# Nanobody replacements against a molluscan 3D domain-containing protein

The target is a 3D domain-containing protein from Mollusca: MMLTKILVAVCFSVVASDTLDCSGRHRYSSHGTGYYPAADATGGGFYDRLGHPLHTLQDFLEGKAQWVSVAMDRYAHILYGKSLCIPQLNHKYNRIIPFKVVDSGSAVDHKGYGRIDICTRSQHDSYDSTINGPLTLVFRI

The starting nanobody, numbered sequentially rather than by an antibody scheme: QLQLVESGGGLVQAGGSMRLSCAASRNIIIYVMGWHRQAPGKQRELVAKILDETTNYADSVKGRFTISRDNTKNTVYLQMNSLKVEDTAVYYCAAELSAKQPAYWGQGTQVTVSS

A model of the two together, with the target as the first chain:
């Protein structure tokens, strides 16, 4: 009983720490920005490049979405739906946050992995200081 | 400018199959490619879109139509199986950089499904 409780606590601690730090072979230094769904085209609309609804970071944090939409350079040959992890954001929210590359735009195009645009619920949320700073992009495959 | 030319339309009996082709004048790898259709007296509607290996289909065509692309030939295809009279329309090829921006359009090809 006592040994089982110790093993469970250690396992949870180790798994949570490693997961928040993200593990993966392909790591890139990037700079983030935020964007948000809006009715006009300048705000990116409500849909991604393929016409699927955008998933905001706040919707994920509230359990309304299973992953978060991001935009990256369409010329970098990153496949639609490619998953990535961002340790700075995992640590900020103490959560495992799955991001998927489903969008692009002028802010990220031709920047390679050096820029990423993270979908947030509103203009206010898009100004988050962690989002608008240095981010590590971790791709598992 | 990107130019799109559809081919492969015509008359087909209900239950039959048809394959549409769309030839693009330049490389299409960065574009969301798609097919739309317009039946008489109706608004143009999405049929299918493709970006990389991911597709998006209208509910009315799921399981019957398949969109595919060959980037080496700058060509997009629409394989249409189990055709219904309700599929009768002019079919348009489209290319767009995102769903939020105006598309480049082909001139369209008529598909007529007879019972």
């Amino acid at each position: 009983m006592m040994l089982t409780k110790i093993l469970v606590a250690v396992c949870f601690s180790v798994v949570a720490s490693d997961t928040l730090d993200c593990s993966g072979r392909h790591r890139y230094s990037s700079h983030g920005t935020g964007y948000y769904p809006a009715a006009d085209a300048t705000g990116g609309g409500f849909y991604d490049r393929l016409g699927h609804p955008l998933h905001t970071l706040q919707d994920f944090l509230e359990g309304k979405a299973q992953w978060v939409s991001v935009a990256m350079d369409r010329y970098a040959h990153i496949l639609y739906g490619k998953s990535l992890c961002i340790p700075q954001l995992n640590h900020k929210y103490n959560r495992i946050i799955p991001f998927k590359v489903v969008d692009s735009g002028s802010a990220v195009d031709h920047k390679g992995y050096g820029r990423i645009d993270i979908c947030t619920r509103s203009q206010h949320d898009s100004y988050d200081s962690t989002i608008n700073g240095p981010l590590t992009l971790v791709f598992r495959i | 400018q990107l130019q799109l030319v559809e081919s492969g339309g015509g008359l087909v009996q209900a239950g039959g199959s048809m394959r549409l082709s769309c030839a693009a004048s330049r490389n299409i790898i960065i574009y969301v490619m798609g097919w739309h259709r317009q039946a008489p007296g109706k608004q143009r509607e999405l049929v299918a879109k493709i970006l990389d290996e991911t597709t998006n289909y209208a509910d009315s065509v799921k399981g019957r139509f398949t969109i595919s692309r060959d980037n080496t030939k700058n060509t997009v295809y629409l394989q249409m199986n189990s055709l219904k009279v309700e599929d009768t329309a002019v079919y348009y090829c489209a290319a767009e950089l995102s769903a939020k921006q105006p598309a480049y359009w082909g001139q369209g090809t008529q598909v007529t499904v007879s019972s």

All structures and changes in binding described here are predicted, not measured.

## I50T

The first candidate replaces the binder's I50, a CDR2 residue that only grazes target L50. With I50T, the binder is predicted to grip the target worse. It has no reliable pose, and so marginal a contact hardly explains the loss. The starting design remains the incumbent.

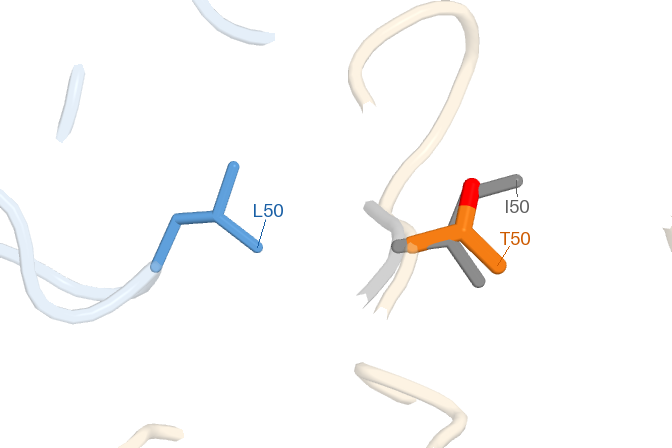
I50T beside target L50, with the old side chain gray, the new one orange and the target blue. Throughout, dashed lines are the polar contacts of just the one model drawn; the text counts only contacts that most of the models share.

## K100R

In CDR3, K100 rests against target G44, hydrogen-bonds to its backbone and forms a salt bridge with target D103. K100R is predicted to disfavor binding and is dropped. No convincing pose emerges. Since the charge is preserved, arginine's larger head may be a poor fit for this loop arrangement.

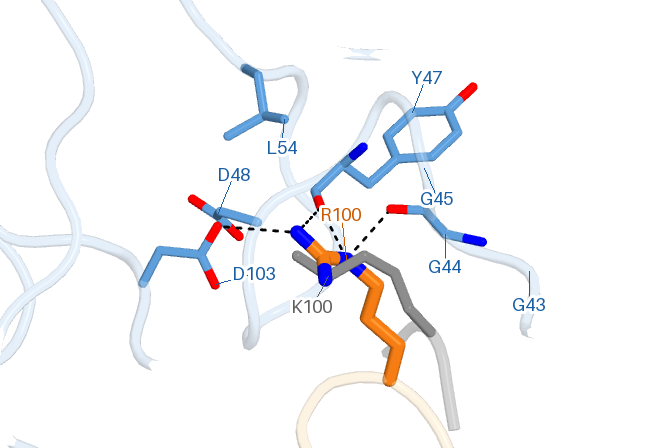
K100R among target G43, G44, G45, Y47, D48, L54 and D103.

## I30D+K49I

I30 in CDR1 packs against target R74 and Y75, with a backbone hydrogen bond to target R49. The binder's K49, in CDR2, brushes target L50. I30D+K49I is a computed regression from the incumbent, which stays. The pose is uncertain. Putting a charge into a packing contact could be costly, but either replacement may be responsible.

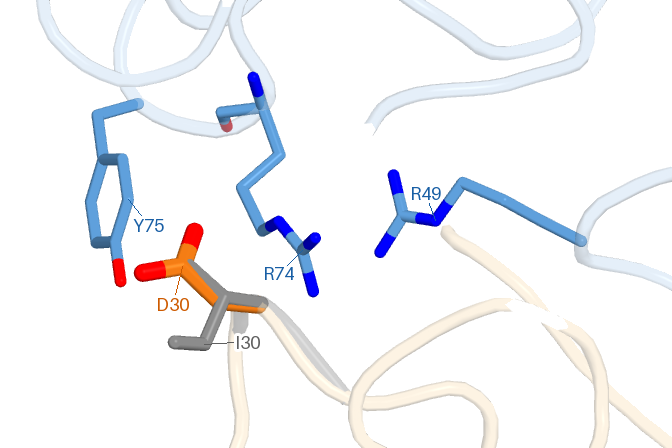
I30D laid onto the incumbent's pose, with target R49, R74 and Y75.

## V32F

V32 in CDR1 sits against target R49. With V32F, the modelled grip is weaker, so valine stays. The candidate cannot be placed with confidence, possibly because a phenyl ring needs more room than this site offers.

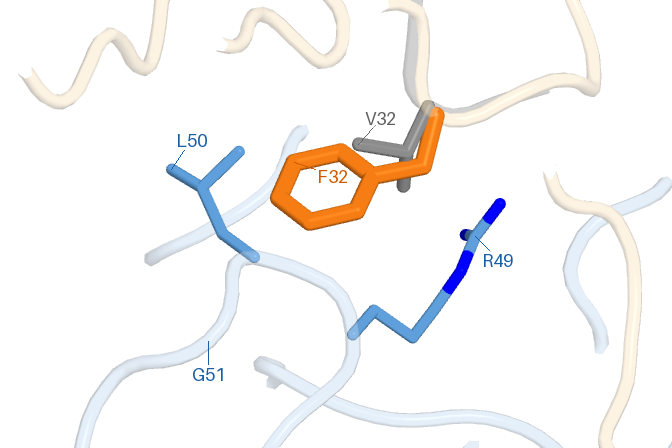
V32F laid onto the incumbent's pose, with target R49, L50 and G51.

## L97S

L97 in CDR3 leans on target R74 and makes backbone hydrogen bonds to target R49 and R74. L97S is predicted to favor binding, and this candidate becomes the incumbent.

S97 keeps only the backbone bond to R74, while binder K49 gains packing against target L50, and binder K100 against target D48. A smaller side chain may let the surrounding loops settle closer.

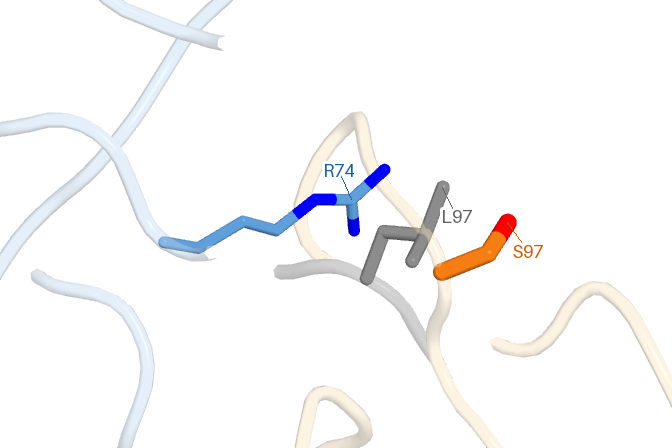
L97S beside target R74.

## I30L+S97L

The binder's I30 now touches target Y75 and keeps its backbone bond to target R49, while S97 has its own to target R74. I30L+S97L comes out as a large predicted regression and is discarded. There is no dependable pose. Restoring L97 undoes the previous gain, and leucine's different branching at position 30 may add to the cost.

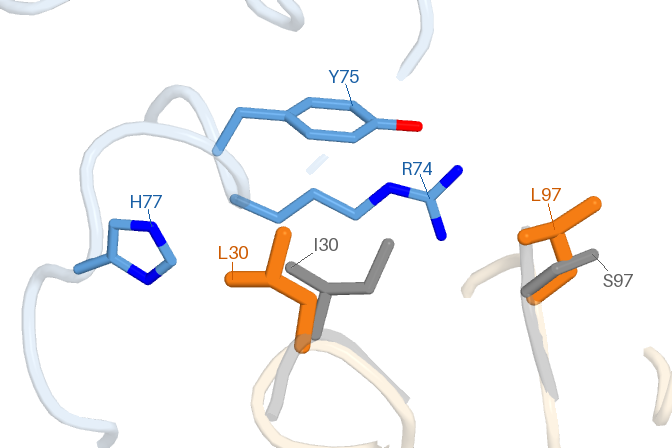
I30L+S97L overlaid on the incumbent's pose, with target R74, Y75 and H77.

## D52T+T55A

In CDR2, D52 lies against target L79 and hydrogen-bonds to the backbone of target Y80, while T55 skims target L50 and H52. With D52T+T55A, the binder is expected to hold less well, and the incumbent stands.

The candidate adopts a different pose, with T52 lightly touching target P37, T56, D59 and R121, and A55 just reaching target A39 and F46. Losing the aspartate's hydrogen bond may release CDR2, though the two replacements are not tested separately.

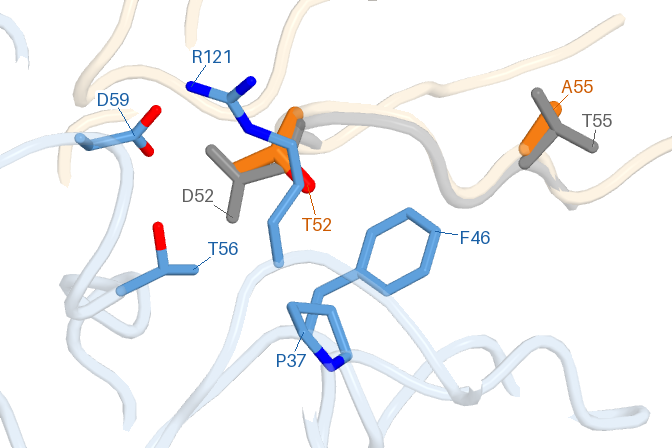
D52T+T55A with the old binder laid onto the new pose, near target P37, F46, T56, D59 and R121.

## L51I+T54D

Both CDR2 residues pack against target L50 and Y80, and L51 also meets target R49. L51I+T54D strongly disfavors binding in the prediction and is not kept. No trustworthy pose results. This largely hydrophobic patch plausibly tolerates altered branching or an added charge poorly.

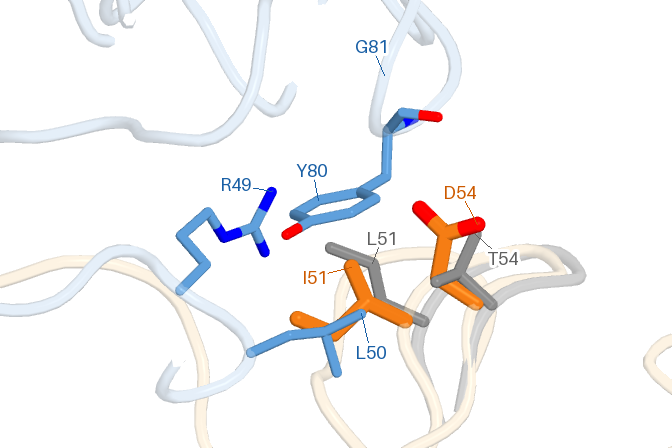
L51I+T54D overlaid on the incumbent's pose, with target R49, L50, Y80 and G81.

## I30N+V32D

In CDR1, I30 contacts target Y75 and bonds through its backbone to target R49, on which V32 rests. For I30N+V32D, the computed result is a large step back, so the incumbent stays. The pose is unresolved. An aspartate near arginine sounds attractive, but making both nonpolar side chains polar probably sacrifices more than any charge pairing repays.

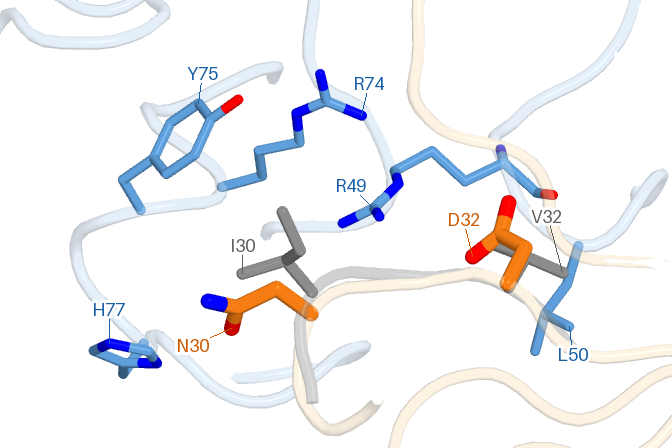
I30N+V32D laid onto the incumbent's pose, with target R49, L50, R74, Y75 and H77.

## S97R

The binder's S97 holds target R74 through a backbone hydrogen bond. With S97R, the predicted grip is far worse, and serine is retained. No pose is well supported. A long, positive side chain could both crowd and repel R74, which fits serine also beating the bulkier leucine.

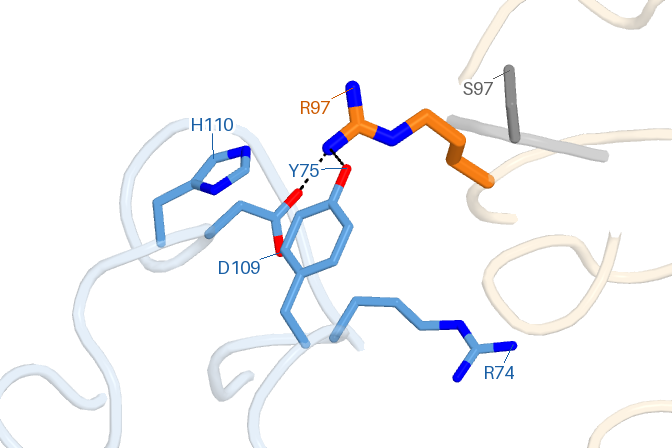
S97R with target R74, Y75, D109 and H110.

## V32Y

This candidate swaps the CDR1 valine resting on target R49 for tyrosine. V32Y is computed to disfavor binding heavily and is dropped. As with phenylalanine, no reliable pose appears, again suggesting too little space for a ring.

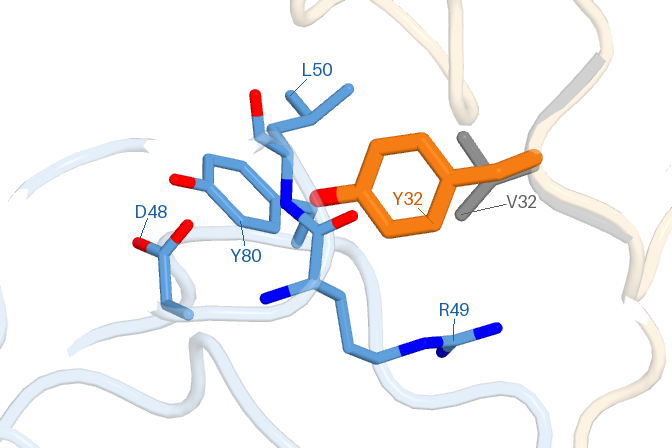
V32Y overlaid on the incumbent's pose, with target D48, R49, L50 and Y80.

## L51Q

The binder's L51 nestles among target R49, L50 and Y80. L51Q is a steep predicted regression, leaving the incumbent in place. Its placement is uncertain, but a polar amide is likely a poor substitute for leucine between these side chains. Here the loss can be assigned to position 51 alone.

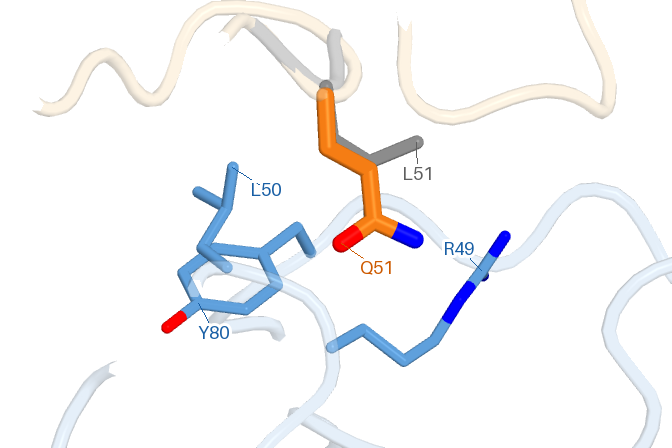
L51Q laid onto the incumbent's pose, with target R49, L50 and Y80.

## V32A

Here the binder's V32, packed against target R49, is trimmed to a methyl side chain. With V32A, the binder is predicted to grip better and becomes the incumbent.

A32 itself hardly reaches R49. However, binder K49 gains a hydrogen bond to that arginine's backbone, binder E96 packs against it, and binder N56 meets target H52. The freed space probably allows closer seating, consistent with a small, uncharged residue suiting this position.

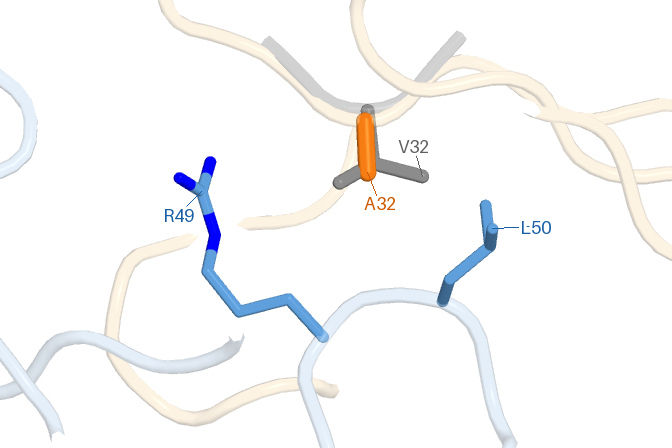
V32A beside target R49 and L50.

## N56D+E96R

N56 in CDR2 hydrogen-bonds to the backbone of target L50 and touches target H52. E96 in CDR3 packs and forms a salt bridge with target R49. N56D+E96R favors binding in the model, and both replacements are carried forward.

The pose shifts. D56 hydrogen-bonds to H52 and lies against it, whereas R96 has no stable target contact. Binder K49 moves its hydrogen bond from the backbone of target R49 to that of target L50, and binder L51 and D52 gain packing with target L50 and Y80, respectively. Binder K100 loses its bonds to the backbones of target G44 and Y47. A better-seated CDR2 may outweigh the CDR3 losses, but neither replacement can be credited alone.

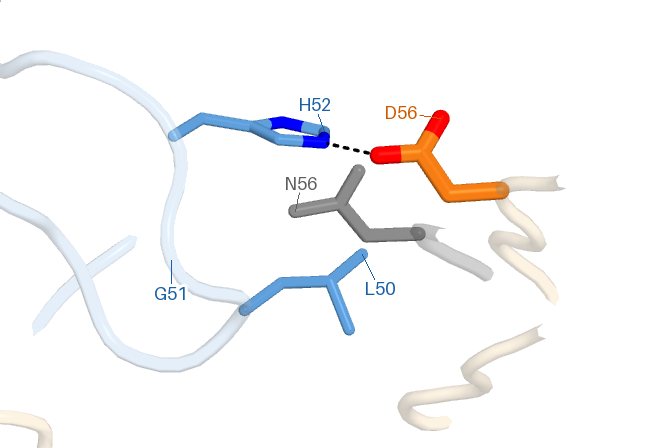
N56D with target L50, G51 and H52.

## K100R+A103Y

In CDR3, K100 now only skims target D40, G43, G44 and G45, and A103 has no lasting target contact. K100R+A103Y is a predicted improvement on the incumbent and takes its place.

R100 packs along target T42, G44 and G45, hydrogen-bonds to the backbones of target Y47 and S104, and forms a salt bridge with target D103. Binder S97 adds a hydrogen bond to target R74, while Y103 makes no consistent contact.

The contacts point to arginine, whose head can donate several hydrogen bonds at once. Yet K100R alone loses in the starting design, so its value may depend on the intervening replacements, the shifted pose or Y103.

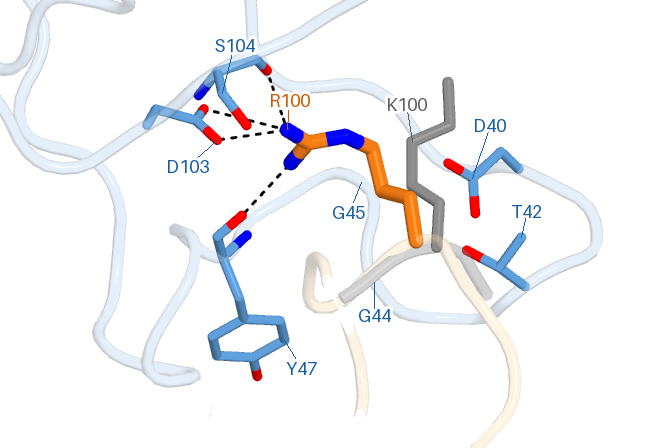
K100R among target D40, T42, G44, G45, Y47, D103 and S104.

## D52E+S98T

The binder's D52 packs against target L79 and Y80 and bonds to the latter's backbone. S98 in CDR3 grazes target R49 and R74. With D52E+S98T, the modelled grip is worse, and neither is kept.

E52 retains the hydrogen bond and the L79 contact but loses packing with Y80. T98 only brushes target R49, R74 and S104. Binder S97 switches its backbone bond from target R74 to R49, and binder R100 loses packing with target G44. The longer acid or the added methyl group may disturb a close fit.

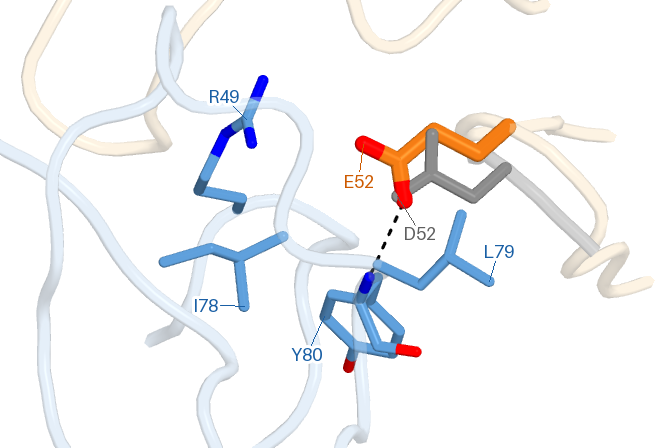
D52E with target R49, I78, L79 and Y80.

## V32A+N56D+E96R+L97S+K100R+A103Y

The best design carries these six replacements, has a confidently modelled interface and is predicted to bind far better than the start.

Its sequence is: QLQLVESGGGLVQAGGSMRLSCAASRNIIIYAMGWHRQAPGKQRELVAKILDETTDYADSVKGRFTISRDNTKNTVYLQMNSLKVEDTAVYYCAARSSARQPYYWGQGTQVTVSS

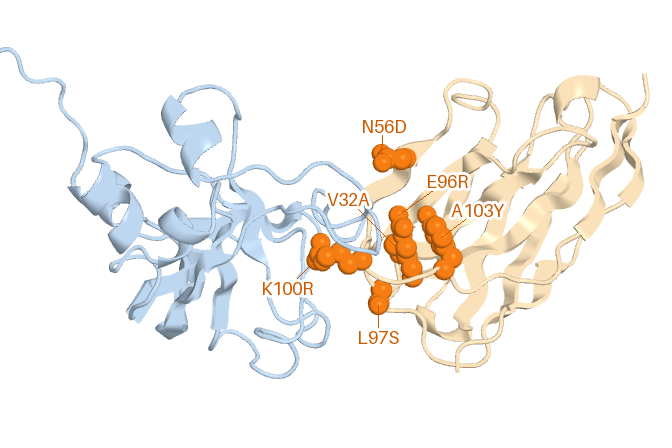
The whole final complex, with the target pale blue, the binder pale orange and side chains that differ from the start as orange spheres.

## What this target wants from a binder

The predictions favor a binder seated closely around the target's loop residues R49 and L50. In CDR2, they favor leucine at 51 and threonine at 54 against target L50 and Y80, with K49 bonding to the L50 backbone. Aspartates at 52 and 56 supply hydrogen bonds to the target's Y80 backbone and H52.

In CDR1, the favored design keeps isoleucine at 30 against target R74 and Y75, with a small alanine at 32. In CDR3, serine at 97 bonds to target R74, A99 rests on target Y47, and arginine at 100 spans the target's glycine-rich loop and D103, although that arginine succeeds only alongside other replacements.

The predictions argue against bulk at binder positions 32 and 97 and a polar amide at 51. Changes at 30, 52 and 54 also look risky, but that evidence comes only from paired replacements.